The binder covers a mixed surface on a metal-sulfur cluster assembly factor from Burkholderiales: an acidic helix, a neighboring strand with exposed hydrophobic side chains, and the loops at either end.

Target sequence: MASNPVGEALVAQARERLRQVMDPELGVNIVDLGLVESLHASAEGLALRMTLTSAACPMAESLLDEVEASLQALLPAPLQLDIELVFDPPWTPARMSAAARAQLGWGESAP

The starting design is a helical minibinder of 78 residues: SFREAFLRRIERLKEELKGELARAESPEESIAIIERHIERLKGVIKEFGLAPQSEEFQIAFKLITKYRNLLREVEALQ

Structure prediction before any mutation:
């Protein structure tokens, strides 16, 4: 499919917005934590697939509210937002960026 | 069963929204109705203690997302 420069800009803006959204358990933004599985723009709007650091996270609803509010700010009607939670494969610390590992005090040799 | 009780609650809320929107007389009233139903769905998640990985959580969350999209469409009519 040919790329859409407007859609690519929207994805880039959305990713930057998500860098402002902090995981309430770890206090690291969800992009650097590796929670974003995929982020795609289309003529209909924006589709996000994301995971959580724990499937039983009691703060999941609050985090999802913040994700939705942050991305909705980029999406004037009639553009739609679709968010899907995925847990397979489960999140592991290996998905974190070097910046996230440094912020949590993890060494470079952490498993 | 737990799932049956959940699904009945969801269907009841969906029918209530449909009826309330059909009777709404302004976009402002429709906005208030949709906002109230989003909060009701959040209440269902809490009442049923739904874990994020459960199918029931994902059903309720998808419906919340659908209603937020609808809310934005109604707001754009103003």

Every structure here is predicted, and every outcome is inferred from those predictions rather than measured. Edits are always made on the binder, and each mutant is compared with the parent sequence, the best design so far.

## Mutant 1

Phenylalanine 57 to methionine, phenylalanine 61 to tyrosine and arginine 72 to lysine leave the prediction about unchanged. Met57 gives up packing against target Leu64 and Leu85, while Tyr61 gains a hydrogen bond to target Asp65 and Lys72 bonds to the target's Gln72 and loop backbone. Gains and losses may cancel, and the parent sequence stays.

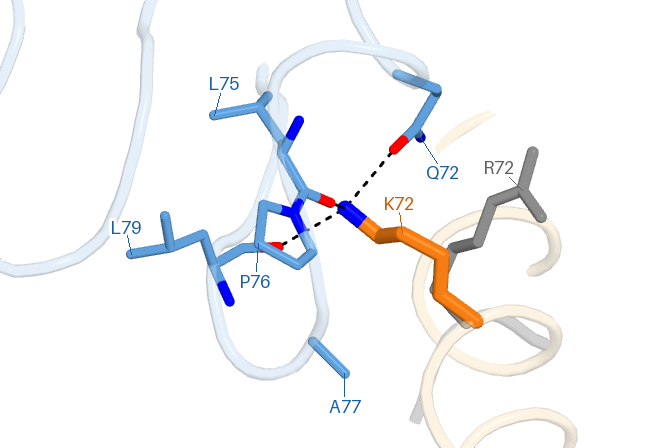
Arginine 72 to lysine near target Gln72, Leu75 and Leu79, with the old side chain gray, the new one orange and the target's residues blue. In every panel, a dashed line is a polar contact in that particular model; a bond that most other predictions lack is treated as absent in the text.

## Mutant 2

Threonine 65 to lysine, arginine 68 to histidine and arginine 72 to histidine are strongly disfavored by the calculation. No reliable complex emerges. Binder Arg68 forms salt bridges with target Asp65 and Glu68, which a shorter, mostly neutral histidine probably cannot replace.

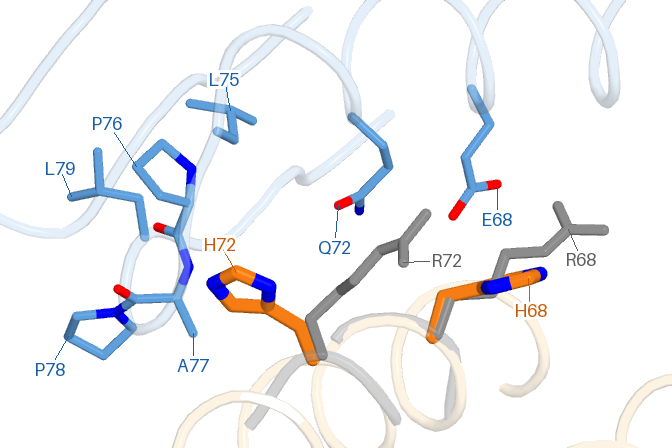
Arginines 68 and 72 to histidine, overlaid on the parent's pose near target Glu68 and Gln72.

## Mutant 3

For isoleucine 45 to proline, proline 52 to leucine and glutamate 73 to arginine, the predicted effect is strongly negative. The binder's placement becomes uncertain. Proline may distort its second helix, and leucine may fit poorly where Pro52 nestles against target Leu52, Ala55, Ala56 and Ala60.

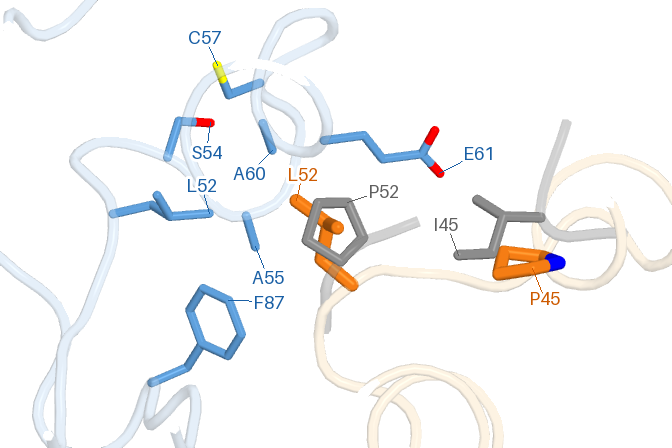
Proline 52 to leucine and isoleucine 45 to proline, near target Leu52, Ala55 and Glu61.

## Mutant 4

The calculation heavily disfavors isoleucine 45 to methionine, phenylalanine 57 to valine and glutamate 73 to histidine. There is no dependable structure to inspect, but valine may be too short to cover target Leu64 and Leu85 as the ring does.

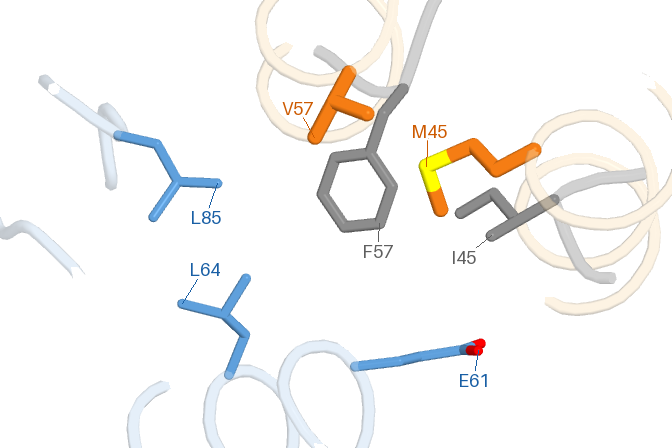
Phenylalanine 57 to valine and isoleucine 45 to methionine, near target Glu61, Leu64 and Leu85.

## Mutant 5

Glutamine 53 to methionine, phenylalanine 61 to tyrosine and arginine 68 to lysine are roughly neutral and are not kept. Lys68 preserves both salt bridges, and Tyr61 still rests on target Leu64 and Ile83. Met53 adds a backbone hydrogen bond to target Ala55, without evident net benefit.

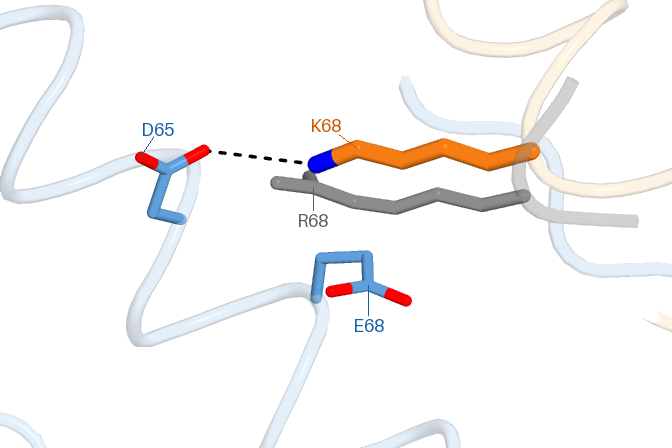
Arginine 68 to lysine beside target Asp65 and Glu68.

## Mutant 6

Isoleucine 45 to tyrosine with asparagine 69 to valine has a negative predicted effect. The docking is unresolved. Valine cannot reproduce the hydrogen bond from binder Asn69 to the backbone of target Leu81, which may contribute.

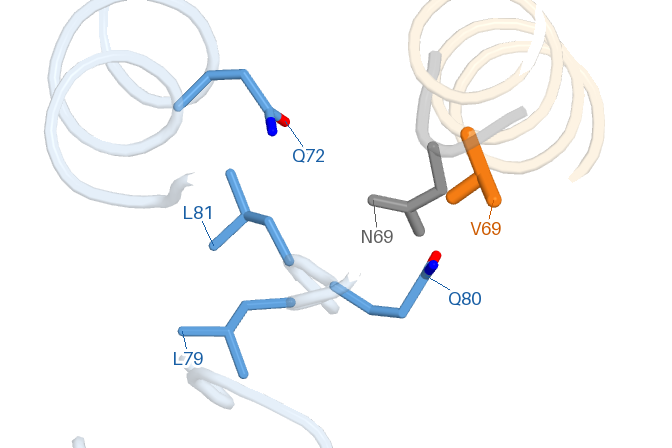
Asparagine 69 to valine beside target Gln80 and Leu81.

## Mutant 7

Proline 52 to aspartate and glutamate 73 to asparagine are sharply disfavored. No convincing arrangement is found, perhaps because aspartate brings a charge to the nonpolar target patch that proline covers.

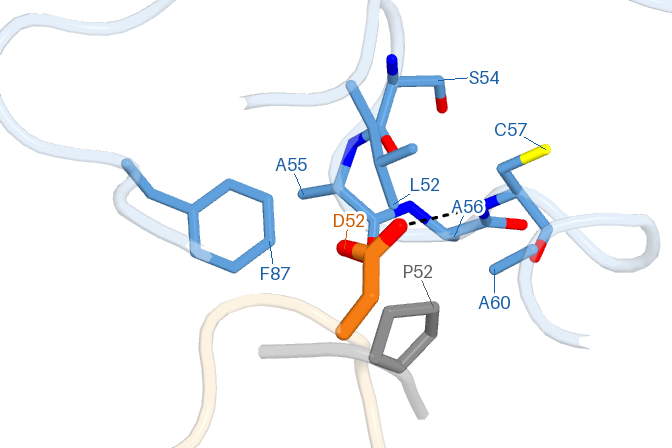
Proline 52 to aspartate among target Leu52, Ala55, Ala56 and Ala60.

## Mutant 8

With asparagine 69 to leucine and glutamate 73 to leucine, the predicted effect is very negative. The original side chains hydrogen-bond to the target's Leu81 backbone and Gln80, respectively. Leucine can do neither, a possible reason the binder finds no clear position.

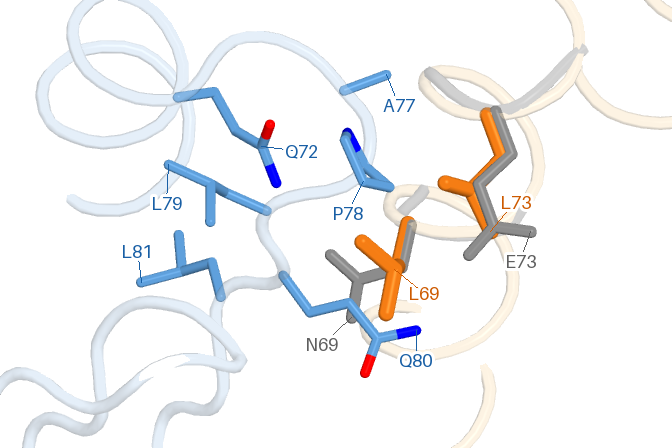
Asparagine 69 and glutamate 73 to leucine, overlaid on the parent's pose near target Gln80 and Leu81.

## Mutant 9

Lysine 42 to aspartate, phenylalanine 57 to alanine and phenylalanine 61 to leucine are strongly disfavored. The complex is too uncertain to read. Plausible costs include reversing the charge that pairs with target Asp65 and uncovering target Leu64 and Leu85.

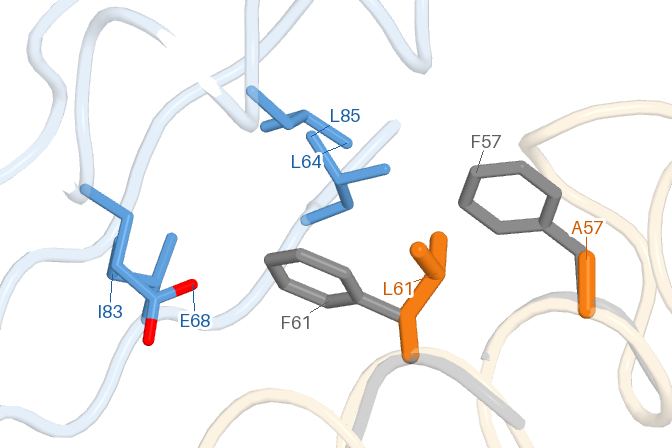
Phenylalanine 61 to leucine and phenylalanine 57 to alanine, overlaid on the parent's pose near target Leu64, Ile83 and Leu85.

## Mutant 10

The calculation disfavors glutamine 58 to leucine, arginine 68 to lysine and glutamate 73 to arginine. It yields no trustworthy contacts. Since Lys68 is tolerated in mutant 5, suspicion falls on the other edits or on the combination.

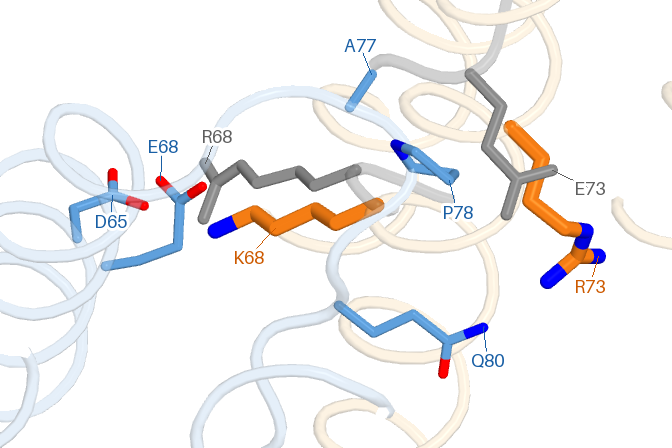
Arginine 68 to lysine and glutamate 73 to arginine, near target Asp65, Glu68 and Gln80.

## Mutant 11

Glutamine 53 to serine and phenylalanine 61 to valine are strongly favored, and both enter the parent sequence. Ser53 makes a backbone hydrogen bond with target Ala55 and stays against target Phe87. Val61 loses most of the ring's packing, but binder Gln58 and Thr65 gain hydrogen bonds to the target's Leu85 backbone and Glu68. Smaller side chains may let the binder settle better, though neither edit is tested alone.

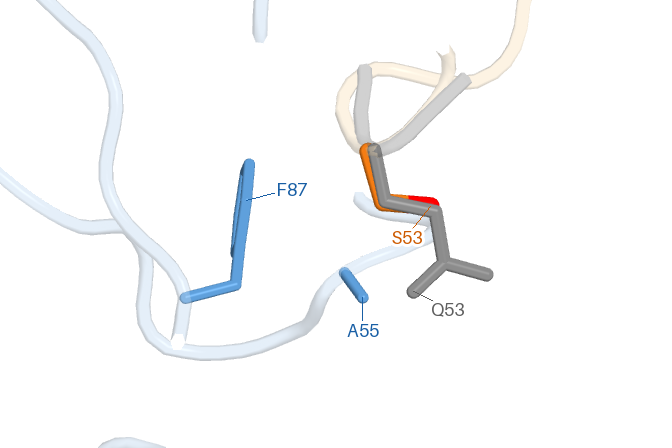
Glutamine 53 to serine beside target Ala55 and Phe87.

## Mutant 12

For glutamine 58 to isoleucine, valine 61 to arginine and glutamate 73 to glutamine, the predicted effect is strongly positive, and all are carried forward. Where valine only grazes target Leu64, Arg61 lies against it and forms salt bridges with target Glu61, Asp65 and Glu68. Positions 58 and 73 lose their hydrogen bonds, while binder Arg72 gains bonds to the backbone of target Pro76 and Ala77. Matching the acidic helix with a long, positive side chain is a likely contributor, though the edits cannot be separated.

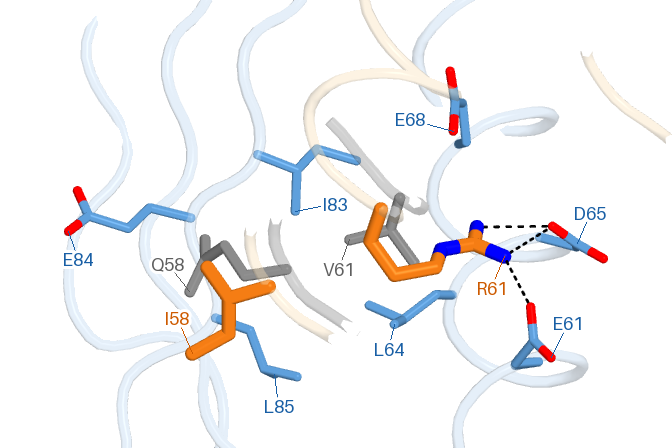
Valine 61 to arginine and glutamine 58 to isoleucine, near target Glu61, Asp65, Glu68 and Leu85.

## Mutant 13

Proline 52 to valine with arginine 61 to glutamine is heavily disfavored. Gln61 still touches target Leu64 but loses the salt bridges, and Val52 trades target Ala56 for Phe87. This fits a role for charge at binder position 61, although the loop edit may also cost.

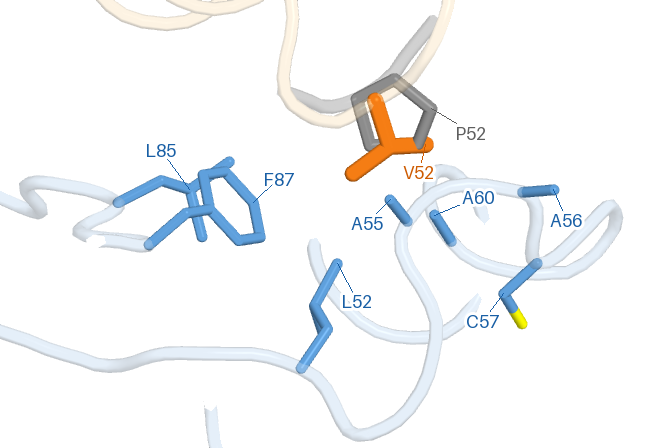
Proline 52 to valine among target Leu52, Ala56 and Phe87.

## Mutant 14

Proline 52 to tryptophan and threonine 65 to methionine have a large negative predicted effect. Trp52 adds hydrogen bonds to the target's loop, but binder Ser53 loses its backbone bond, Met65 cannot bond to target Glu68, and binder Asn69 loses bonds to target Gln72 and Gln80. The added bulk appears to disturb the surrounding fit.

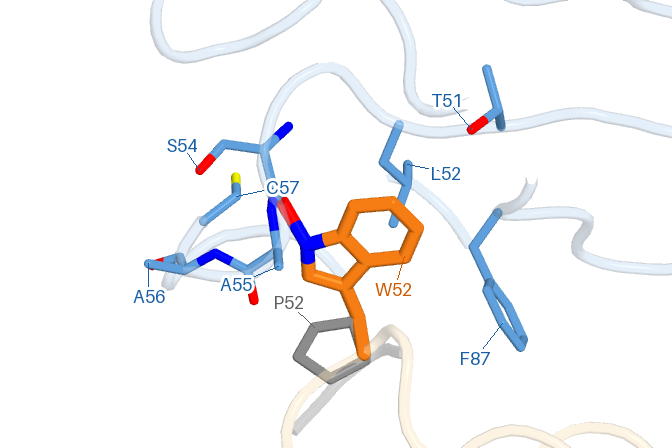
Proline 52 to tryptophan beside target Ser54, Ala55 and Phe87.

## Mutant 15

The calculation strongly disfavors serine 53 to leucine with arginine 68 to tyrosine. Leu53 gains hydrophobic contacts but drops the backbone bond to target Ala55, and Tyr68 forfeits the salt bridges to target Asp65 and Glu68. Binder Lys62 also parts from target Asp82. The new packing apparently cannot repay these polar losses.

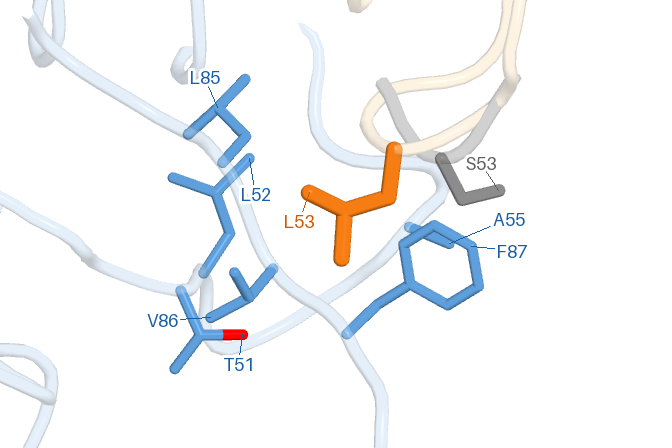
Serine 53 to leucine among target Leu52, Leu85 and Phe87.

## Mutant 16

Proline 52 to isoleucine and glutamine 73 to leucine are sharply disfavored. The binding geometry is left undetermined. Because Gln73 only brushes the target, losing proline's compact, rigid ring seems the likelier cause.

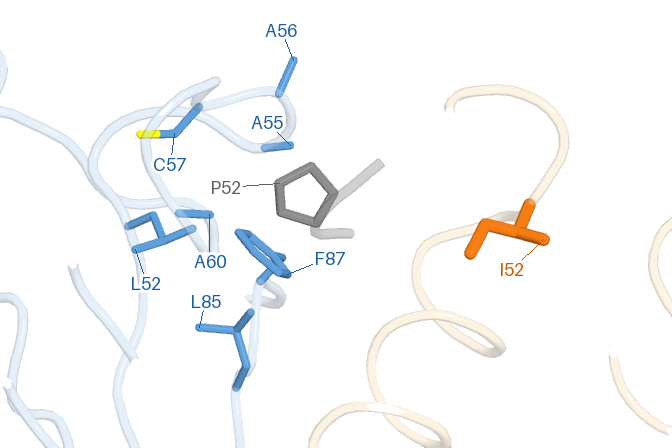
Proline 52 to isoleucine, overlaid on the parent's pose near target Leu52, Ala55 and Ala60.

## Mutant 17

For lysine 42 to glutamine and threonine 65 to histidine, the predicted effect is strongly negative. Gln42 loses the salt bridge to target Asp65. His65 keeps a hydrogen bond to target Glu68, but binder Arg72 releases the target's loop backbone, possibly because the larger ring shifts the binder's helix.

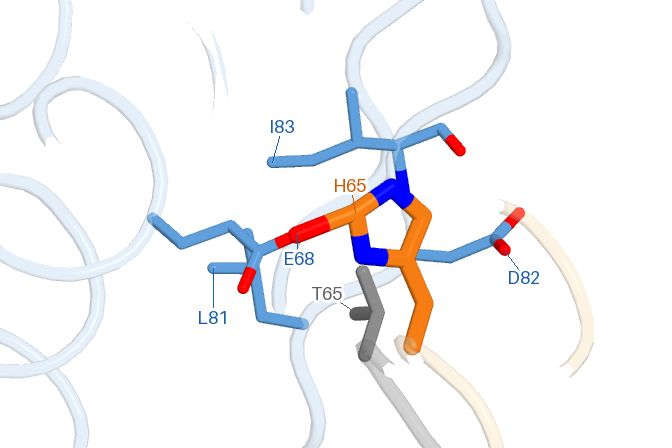
Threonine 65 to histidine beside target Glu68, Leu81 and Ile83.

## Mutant 18

Serine 30 to alanine and serine 53 to alanine make little predicted difference, so the parent sequence stands. Position 30 has no lasting contact with the target. Ala53 retains the backbone bond to target Ala55 and the packing, suggesting that serine's hydroxyl is dispensable.

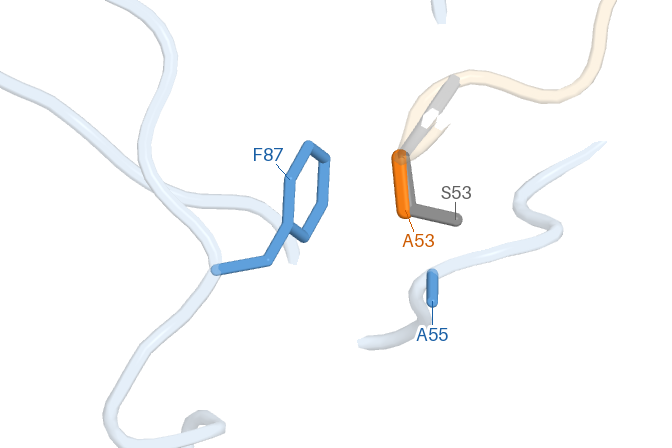
Serine 53 to alanine beside target Ala55 and Phe87.

## Mutant 19

Isoleucine 64 to methionine with threonine 65 to aspartate is heavily disfavored by the calculation. No credible complex results. Aspartate would replace a hydrogen-bond partner of target Glu68 with a like charge, so repulsion is a reasonable guess.

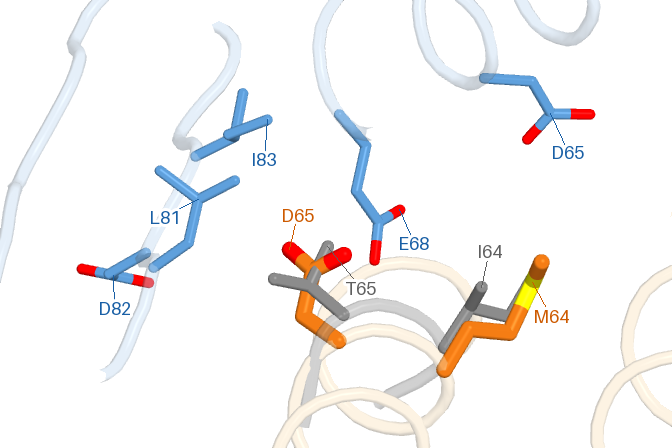
Threonine 65 to aspartate and isoleucine 64 to methionine, near target Asp65, Glu68 and Asp82.

## What the predictions favor

The best design is mutant 12, strongly favored over the start and differing from it at Ser53, Ile58, Arg61 and Gln73: SFREAFLRRIERLKEELKGELARAESPEESIAIIERHIERLKGVIKEFGLAPSSEEFIIARKLITKYRNLLRQVEALQ

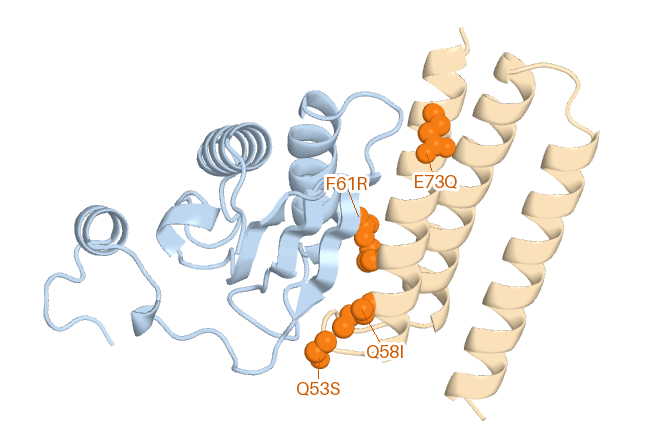
The final complex, with the target pale blue, the binder pale orange and side chains that differ from the start as orange spheres.

The predictions favor long, positive side chains facing the target's acids. Binder Lys42, Arg61 and Arg68 together engage target Glu61, Asp65 and Glu68, while binder Lys62 pairs with target Asp82. Lysine appears acceptable at binder position 68.

At one end of the interface, they favor proline at binder position 52 against the target's nonpolar loop, a small serine or alanine at 53, and a large hydrophobic residue such as Phe57 over target Leu64 and Leu85. Toward the other end, they favor hydrogen bonding, from compact Thr65 to target Glu68, from Asn69 to the target's strand, and from Arg72 to its loop backbone.

The edits to avoid are replacing Pro52, removing the positive charges, and putting bulk or negative charge at binder position 65. Each is disfavored wherever it appears, though always alongside other edits.